Designing an antibody against a phage head-tail joining protein

A lone aspartate follows a run of arginine, histidine, arginine and isoleucine on one strand of our target, a phage head-tail joining protein from Sphingomonas. What should an antibody Fv offer such a mixed surface? Every structure and binding effect discussed here is predicted by computer, and none is measured.

The target sequence is: MTVSAGELRHRIDIVRSAKTPTGRGGFTETVATIAGNVAAKVEGLTGTEAVKEKVLRGVRVYRLTIRWRPGILTSDRISYSGDPEPLNIRSAVDLDGRRRWLVIHADTEA

The starting antibody is: VH: QVQLVQSGAEVKKPGSSVKVSCKVSGGSLSKNPVNWVRQAPGQGLEWMGRILRIFGVINYAQKFQGRVTITADESTSTAYMELSSLRSEDTAVYYCARRDEGAALSIWGQGTMVTVSS VL: DIQMTQSPSSLSASVGDRVTITCQASQDIDIGLNWYQHKPGKAPNLLISDASSLHTGVPSRFSGSGSGTHFTFTISSLQPEDIATYYCQHEAYGETITFGQGTKLEIK

The predicted pose of the binder on its target:
Amino acid sequence: MTVSAGELRHRIDIVRSAKTPTGRGGFTETVATIAGNVAAKVEGLTGTEAVKEKVLRGVRVYRLTIRWRPGILTSDRISYSGDPEPLNIRSAVDLDGRRRWLVIHADTEA
Amino acid sequence: QVQLVQSGAEVKKPGSSVKVSCKVSGGSLSKNPVNWVRQAPGQGLEWMGRILRIFGVINYAQKFQGRVTITADESTSTAYMELSSLRSEDTAVYYCARRDEGAALSIWGQGTMVTVSS
Amino acid sequence: DIQMTQSPSSLSASVGDRVTITCQASQDIDIGLNWYQHKPGKAPNLLISDASSLHTGVPSRFSGSGSGTHFTFTISSLQPEDIATYYCQHEAYGETITFGQGTKLEIK
Repeated sequence: MTVSAGELRHRIDIVRSAKTPTGRGGFTETVATIAGNVAAKVEGLTGTEAVKEKVLRGVRVYRLTIRWRPGILTSDRISYSGDPEPLNIRSAVDLDGRRRWLVIHADTEA
Repeated sequence: QVQLVQSGAEVKKPGSSVKVSCKVSGGSLSKNPVNWVRQAPGQGLEWMGRILRIFGVINYAQKFQGRVTITADESTSTAYMELSSLRSEDTAVYYCARRDEGAALSIWGQGTMVTVSS
Repeated sequence: DIQMTQSPSSLSASVGDRVTITCQASQDIDIGLNWYQHKPGKAPNLLISDASSLHTGVPSRFSGSGSGTHFTFTISSLQPEDIATYYCQHEAYGETITFGQGTKLEIK
């Protein structure tokens, strides 16, 4: 898979939630931006058997390609203006092991 | 197509607060950060903070930490900036701004003049 | 925080002149620098994003270049309507925004 910088036409924000104990038996949830204004190629997926099952349940599935970076977790979420809902990251993989491109699979399933 | 329409000019006394609104039309309030920028007379542009509403992430410039509160109401598609403990130095035009396709602030509100005087 | 230093603070030039403004970042920001025009009584106007990309509808006499810590903004042939203050700007990972102090451009 070859990726060019001109294909990264969208901007996304990647965020992380953390729960901090309050000391009163509960938690405070904080949300921080891990990476903002990230240039991304965003592709809706419909073609595989696994993706098709999610689509039939109303789940939208995306492949997002960004410049490689460390520190993206599968617990992170994405804001993408082309979808009304948060995207939940399912995987983030160095495309070819050369630390140039990171390919993220995410969907709208909570 | 996306437009930011701000509330009208205000005159305030020192020590009071002001709350400026920014209505987003033609696009989503929640999925792109809304930024607040001001310019006092004879001064440069000064970023105050931002909100990414979909996740409730808010960032404030250190200078304004403790005096500024940025919020958003999804049901009215409106972001708000409230600045408390006003001083004469807070006299400025206040803008909301956001990105569209790129990272840069390509969409700006018309500005809201806030005058702080006794 | 990343600081942005513009040079010069102000300048005067004649219609038709080539005008150059520079911006220096305190850290390497790759190409993450934008240029804005701000005229009195109007909202700021985006001219150039990502160091060199001309924003839609911006006249071709405006250009930008640079990467890392040194950036240049150029007006190839100054027009009367280019009287404004010009700002460089960087956004650190979508968390904070920094503007340069501005360059006031006047026409003789």

Numbering runs sequentially along each chain. Antibody residues are marked heavy or light, and unmarked residues belong to the target.

The starting design has no reliable pose, so we cannot say what its residues touch. What happens with heavy A103F + light D50T, in CDR-H3 and CDR-L2? Predicted binding is reduced, and the start remains the current lead. This variant adds a ring and removes a charge, but it has no dependable pose either, so contacts cannot explain the loss.

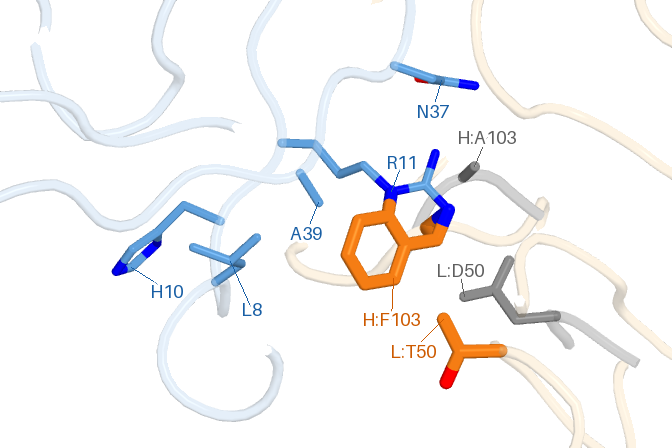
Heavy A103F + light D50T are shown with old side chains in gray, new ones in orange, and target residues including H10, R11 and N37 in blue. The close-ups each come from a single predicted structure, whose polar contacts are dashed; the discussion ignores those that don't recur across predictions.

Still without contacts to guide us, what do you expect of heavy G102Y + light Y93H, in CDR-H3 and CDR-L3? The pair ranks higher and becomes the current lead. A pose emerges, with heavy Y102 grazing R11 and light H93 brushing T33 and G36. Replacing a flexible glycine may steady the heavy loop, though we cannot separate the two substitutions.

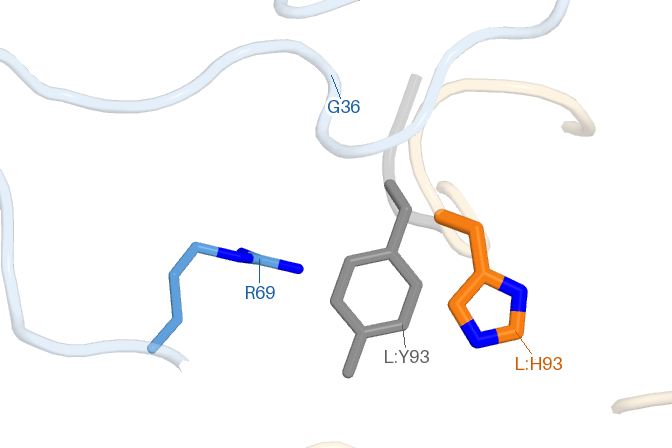
Light Y93H is shown with target G36 and R69.

Neither heavy N59 in CDR-H2 nor light G32 in CDR-L1 keeps contact with the target. How does heavy N59D + light G32N fare? It brings a predicted gain, and both are kept. Heavy D59 hydrogen-bonds to T33, a natural pairing of carboxylate and hydroxyl. Light N32 makes no lasting contact, but nearby light D30 gains a salt bridge with R67. Either change could contribute.

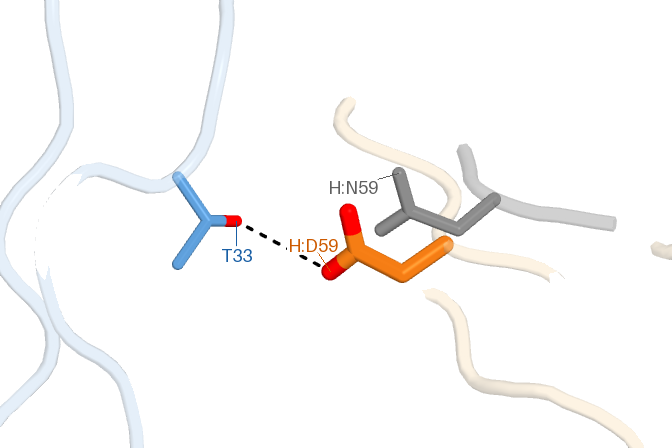
Heavy N59D is shown with target T33.

Heavy Y102 now rests against R9 and H10, while light G94 in CDR-L3 skims T33, A35 and G36. What follows from heavy Y102N + light G94R? Predicted binding is essentially unchanged, so the current lead stays. Heavy N102 only grazes R9, H10 and R11. Light R94 lies against I34 but comes close to the positive R16. Its added packing may offset that repulsion and the missing ring.

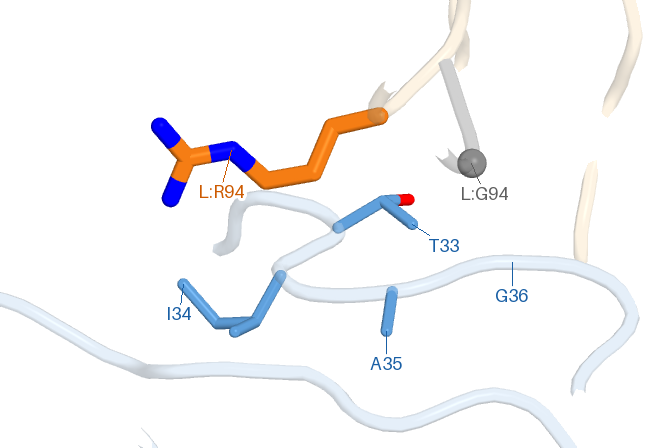
Light G94R is shown with target T33, I34, A35 and G36.

Heavy F55, in CDR-H2, covers V15, R77, I78, S79 and P86. What does adding a hydroxyl, through heavy F55Y, do? It is predicted to be deleterious and is dropped. The tyrosine keeps the same neighbors and even hydrogen-bonds to the backbone of I78. On this partly hydrophobic patch, the bond may not repay the cost of stripping water from the hydroxyl.

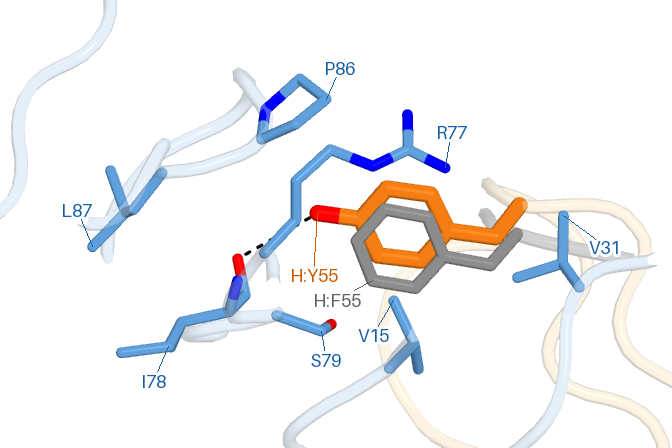
Heavy F55Y is shown with target residues including V15, R77, I78, S79 and P86.

In the same loop, heavy V57 nestles against V15, V31 and A32, while light G94 still skims T33, A35 and G36. Where would you place heavy V57D + light G94S? It ranks far lower, and no reliable pose remains. Putting a charge among nonpolar side chains is the likeliest cause, although the serine is not tested alone.

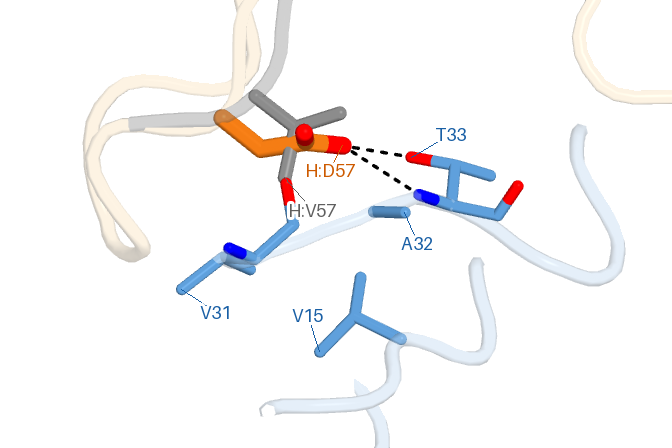
Heavy V57D is shown with target V15, V31, A32 and T33.

Heavy L52, also in CDR-H2, leans on D13 and S79, beside the patch that heavy F55 covers. What if the ring changes places, through heavy L52Y + heavy F55I? The result is a large predicted loss. With no trustworthy pose left to inspect, we cannot tell from this variant which substitution is responsible.

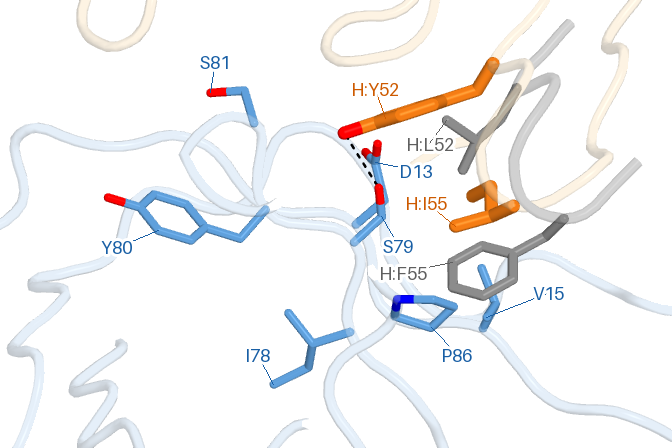
Heavy L52Y + heavy F55I are shown with target residues including D13, V15, S79 and P86.

Recall the hydrogen bond from heavy D59 to T33. What does heavy D59Y do? It is predicted to be neutral, and the aspartate stays. The tyrosine bonds to the backbone of T33, while light D30 loses its bridge to R67 and light E91 its packing against N37. The position seems to accept quite different side chains that can bond to T33.

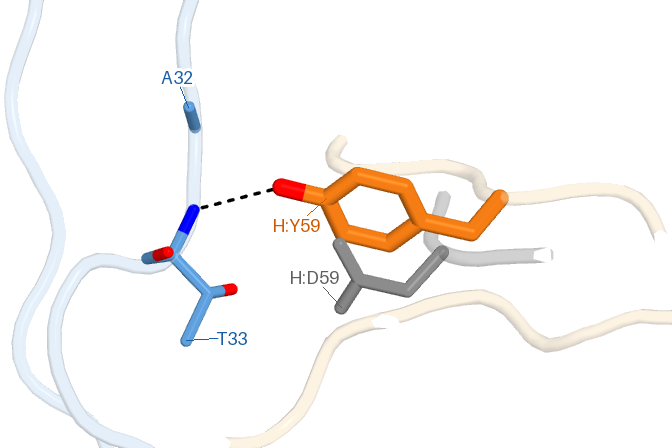
Heavy D59Y is shown with target A32 and T33.

Heavy R50, in CDR-H2, only just reaches T33, and heavy L52 sits against D13 and S79. How about heavy R50S + heavy L52F? Predicted binding is sharply reduced, and the pose becomes uncertain. Both variants with a ring at heavy position 52 have now lost their pose, which suggests crowding, though each carries another substitution.

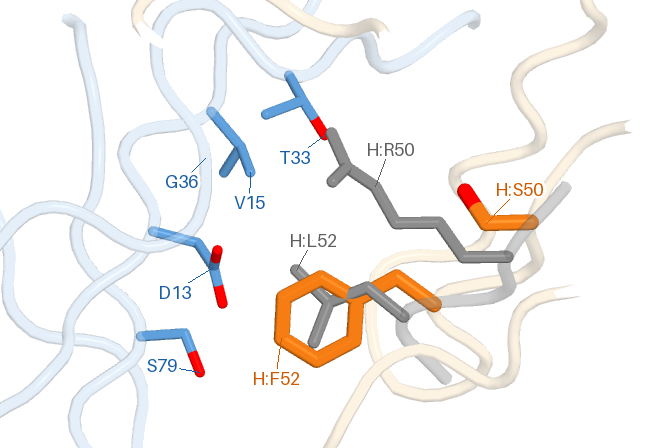
Heavy R50S + heavy L52F are shown with target residues including D13, T33 and S79.

In CDR-H1, heavy K31 lies along S81, D83 and P84, and its backbone hydrogen-bonds to S79. In CDR-H3, heavy A104 brushes N37. What do you make of heavy K31R + heavy A104S? The pair is predicted to boost binding and joins the current lead. Heavy R31 keeps the S79 bond, leaves D83 and adds a hydrogen bond to the backbone of S81. Heavy S104 still only brushes N37, and heavy V57 gains contact with T33. Arginine's extra hydrogen-bond donors offer a plausible explanation, but its effect is not isolated.

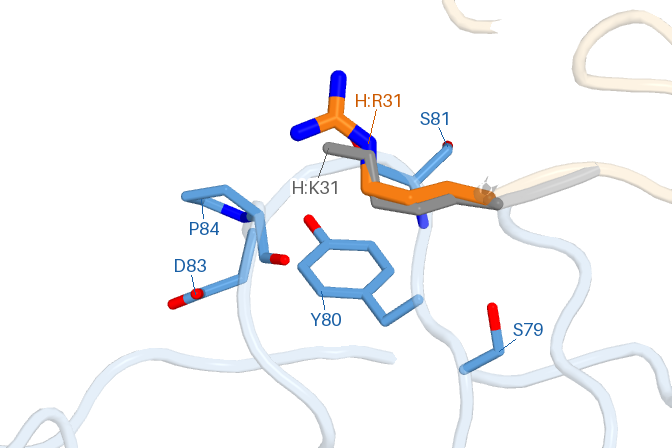
Heavy K31R is shown with target residues including S79, S81, D83 and P84.

Heavy R99, in CDR-H3, forms a salt bridge with D13, our opening aspartate, rests on R11 and hydrogen-bonds to N37. Light G94 retains its glancing contacts. What comes of heavy R99Y + light G94I? This variant ranks lower. Heavy Y99 lies against the same residues and hydrogen-bonds to D13, whose salt bridge passes to heavy R50. Light I94 finds no steady partner, and heavy V57 slips off V15 and T33. Perhaps D13 is better served by a charge from CDR-H3, though losing the glycine may also matter.

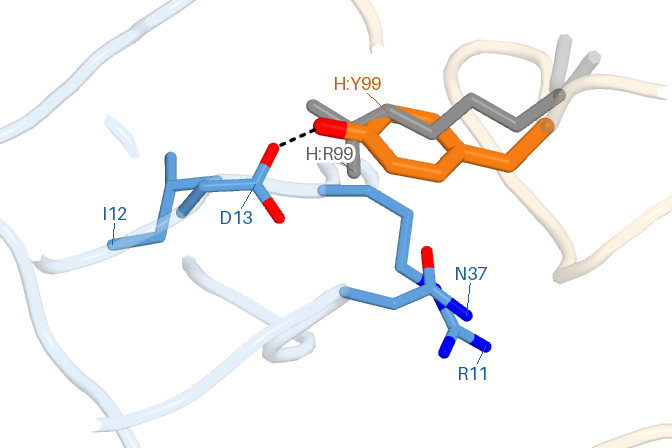
Heavy R99Y is shown with target R11, I12, D13 and N37.

Heavy R50 now grazes T33 and G36, and light E95 in CDR-L3 grazes T33. What is the effect of heavy R50L + light E95R? Together they are predicted to diminish binding. Light R95 settles against T33, but heavy L50 makes no lasting contact. Heavy D59 and heavy V57 both lose their hold on T33, and heavy L52 leaves S79. The new contact seems to come at the expense of CDR-H2.

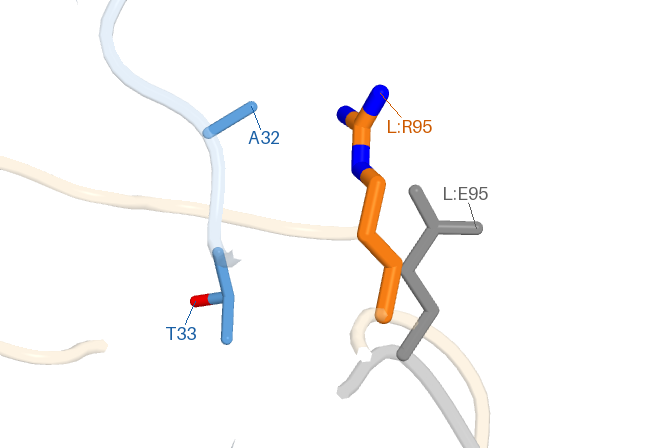
Light E95R is shown with target A32 and T33.

Heavy V57 touches V15, V31, A32 and T33, while heavy R99 engages R11, D13 and N37. Suppose we make heavy V57L + heavy R99F: what then? The pair is predicted to be strongly deleterious, leaving no dependable pose. Phenylalanine offers D13 neither a charge nor a hydrogen bond, and leucine may overfill the valine's space. Either could account for the loss.

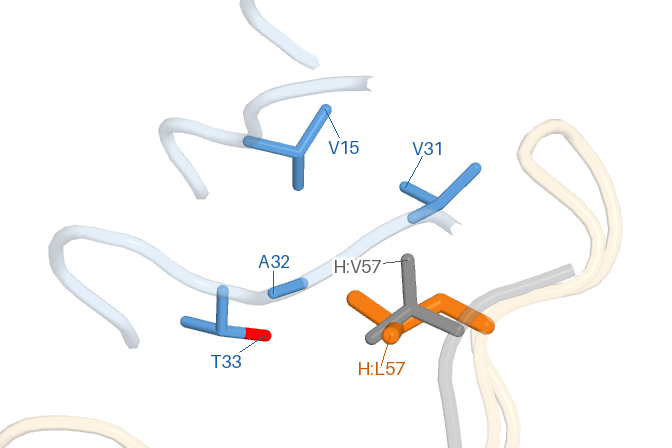
Heavy V57L is shown with target V15, V31, A32 and T33.

Heavy F55 still covers V15, R77, I78, S79 and P86. What does heavy F55I do on its own? Predicted binding is improved, making this the current lead. Isoleucine keeps V15, S79 and P86. Around it, heavy R50 closes on T33, heavy D59 adds a bond to that residue's backbone, and heavy I54 moves from P86 to P84. Heavy R31 and heavy L52 give up their S79 contacts. A smaller nonpolar side chain may let the loop seat better. The result also points to heavy L52Y as the trouble in the earlier pair, although the background has since changed.

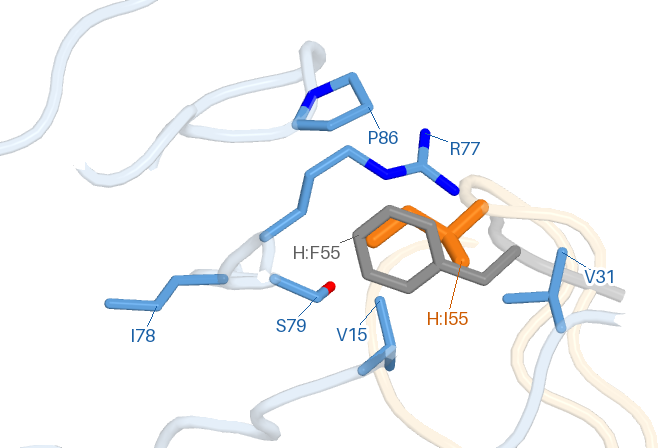
Heavy F55I is shown with target residues including V15, R77, S79 and P86.

Heavy L29 in CDR-H1 has no steady target partner, and light H93 now lightly meets I34 and R69. How does heavy L29F + light H93Y compare? It ranks about the same and is not adopted. Heavy F29 stays out of contact, light Y93 brushes the same residues, and heavy R31 gains contact with D83. Since restoring the tyrosine seems to cost little, heavy G102Y may have supplied the early gain.

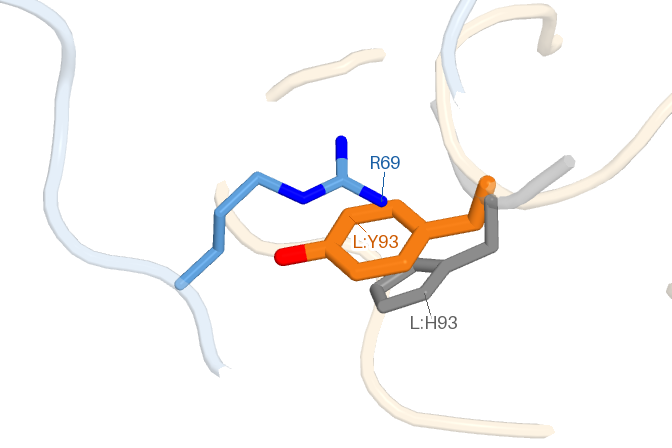
Light H93Y is shown with target R69.

The best design overall carries heavy K31R + F55I + N59D + G102Y + A104S and light G32N + Y93H. It ranks far higher than the start, and its interface is predicted with moderate confidence.

Its sequence is: VH: QVQLVQSGAEVKKPGSSVKVSCKVSGGSLSRNPVNWVRQAPGQGLEWMGRILRIIGVIDYAQKFQGRVTITADESTSTAYMELSSLRSEDTAVYYCARRDEYASLSIWGQGTMVTVSS VL: DIQMTQSPSSLSASVGDRVTITCQASQDIDINLNWYQHKPGKAPNLLISDASSLHTGVPSRFSGSGSGTHFTFTISSLQPEDIATYYCQHEAHGETITFGQGTKLEIK

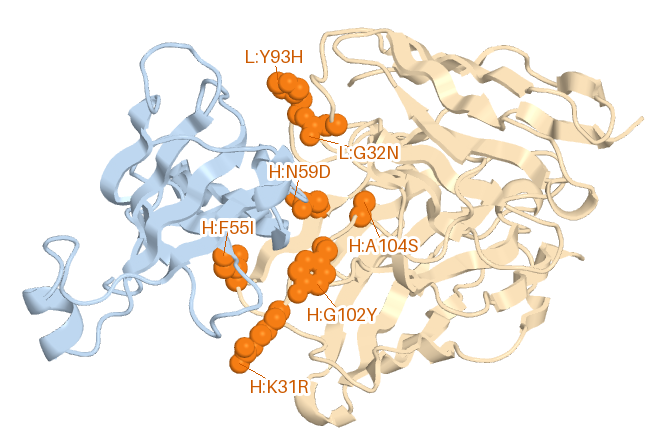
The final complex is shown with the target in pale blue, the antibody in pale orange, and side chains that differ from the start as orange spheres.

So what does this target want? Around its charged residues, the predictions favor opposite charges: heavy R99 for D13, light D50 for R11 and light D30 for R67. Backbone hydrogen bonds support these, from heavy E101 and heavy Y102 to R11, light A92 to R69 and light G94 to I34. Over V15 and its neighbors, they favor aliphatic side chains in CDR-H2, namely heavy L52, heavy I55 and heavy V57. On the flanks they favor hydrogen-bonding groups, with heavy R31 reaching the backbone of S81 and aspartate or tyrosine at heavy position 59 reaching T33.

The predictions disfavor tyrosine at heavy position 55. On the less certain evidence of paired substitutions, they also argue against rings at heavy positions 52 and 99, charge or extra bulk at heavy position 57, and removing heavy R50 or light D50.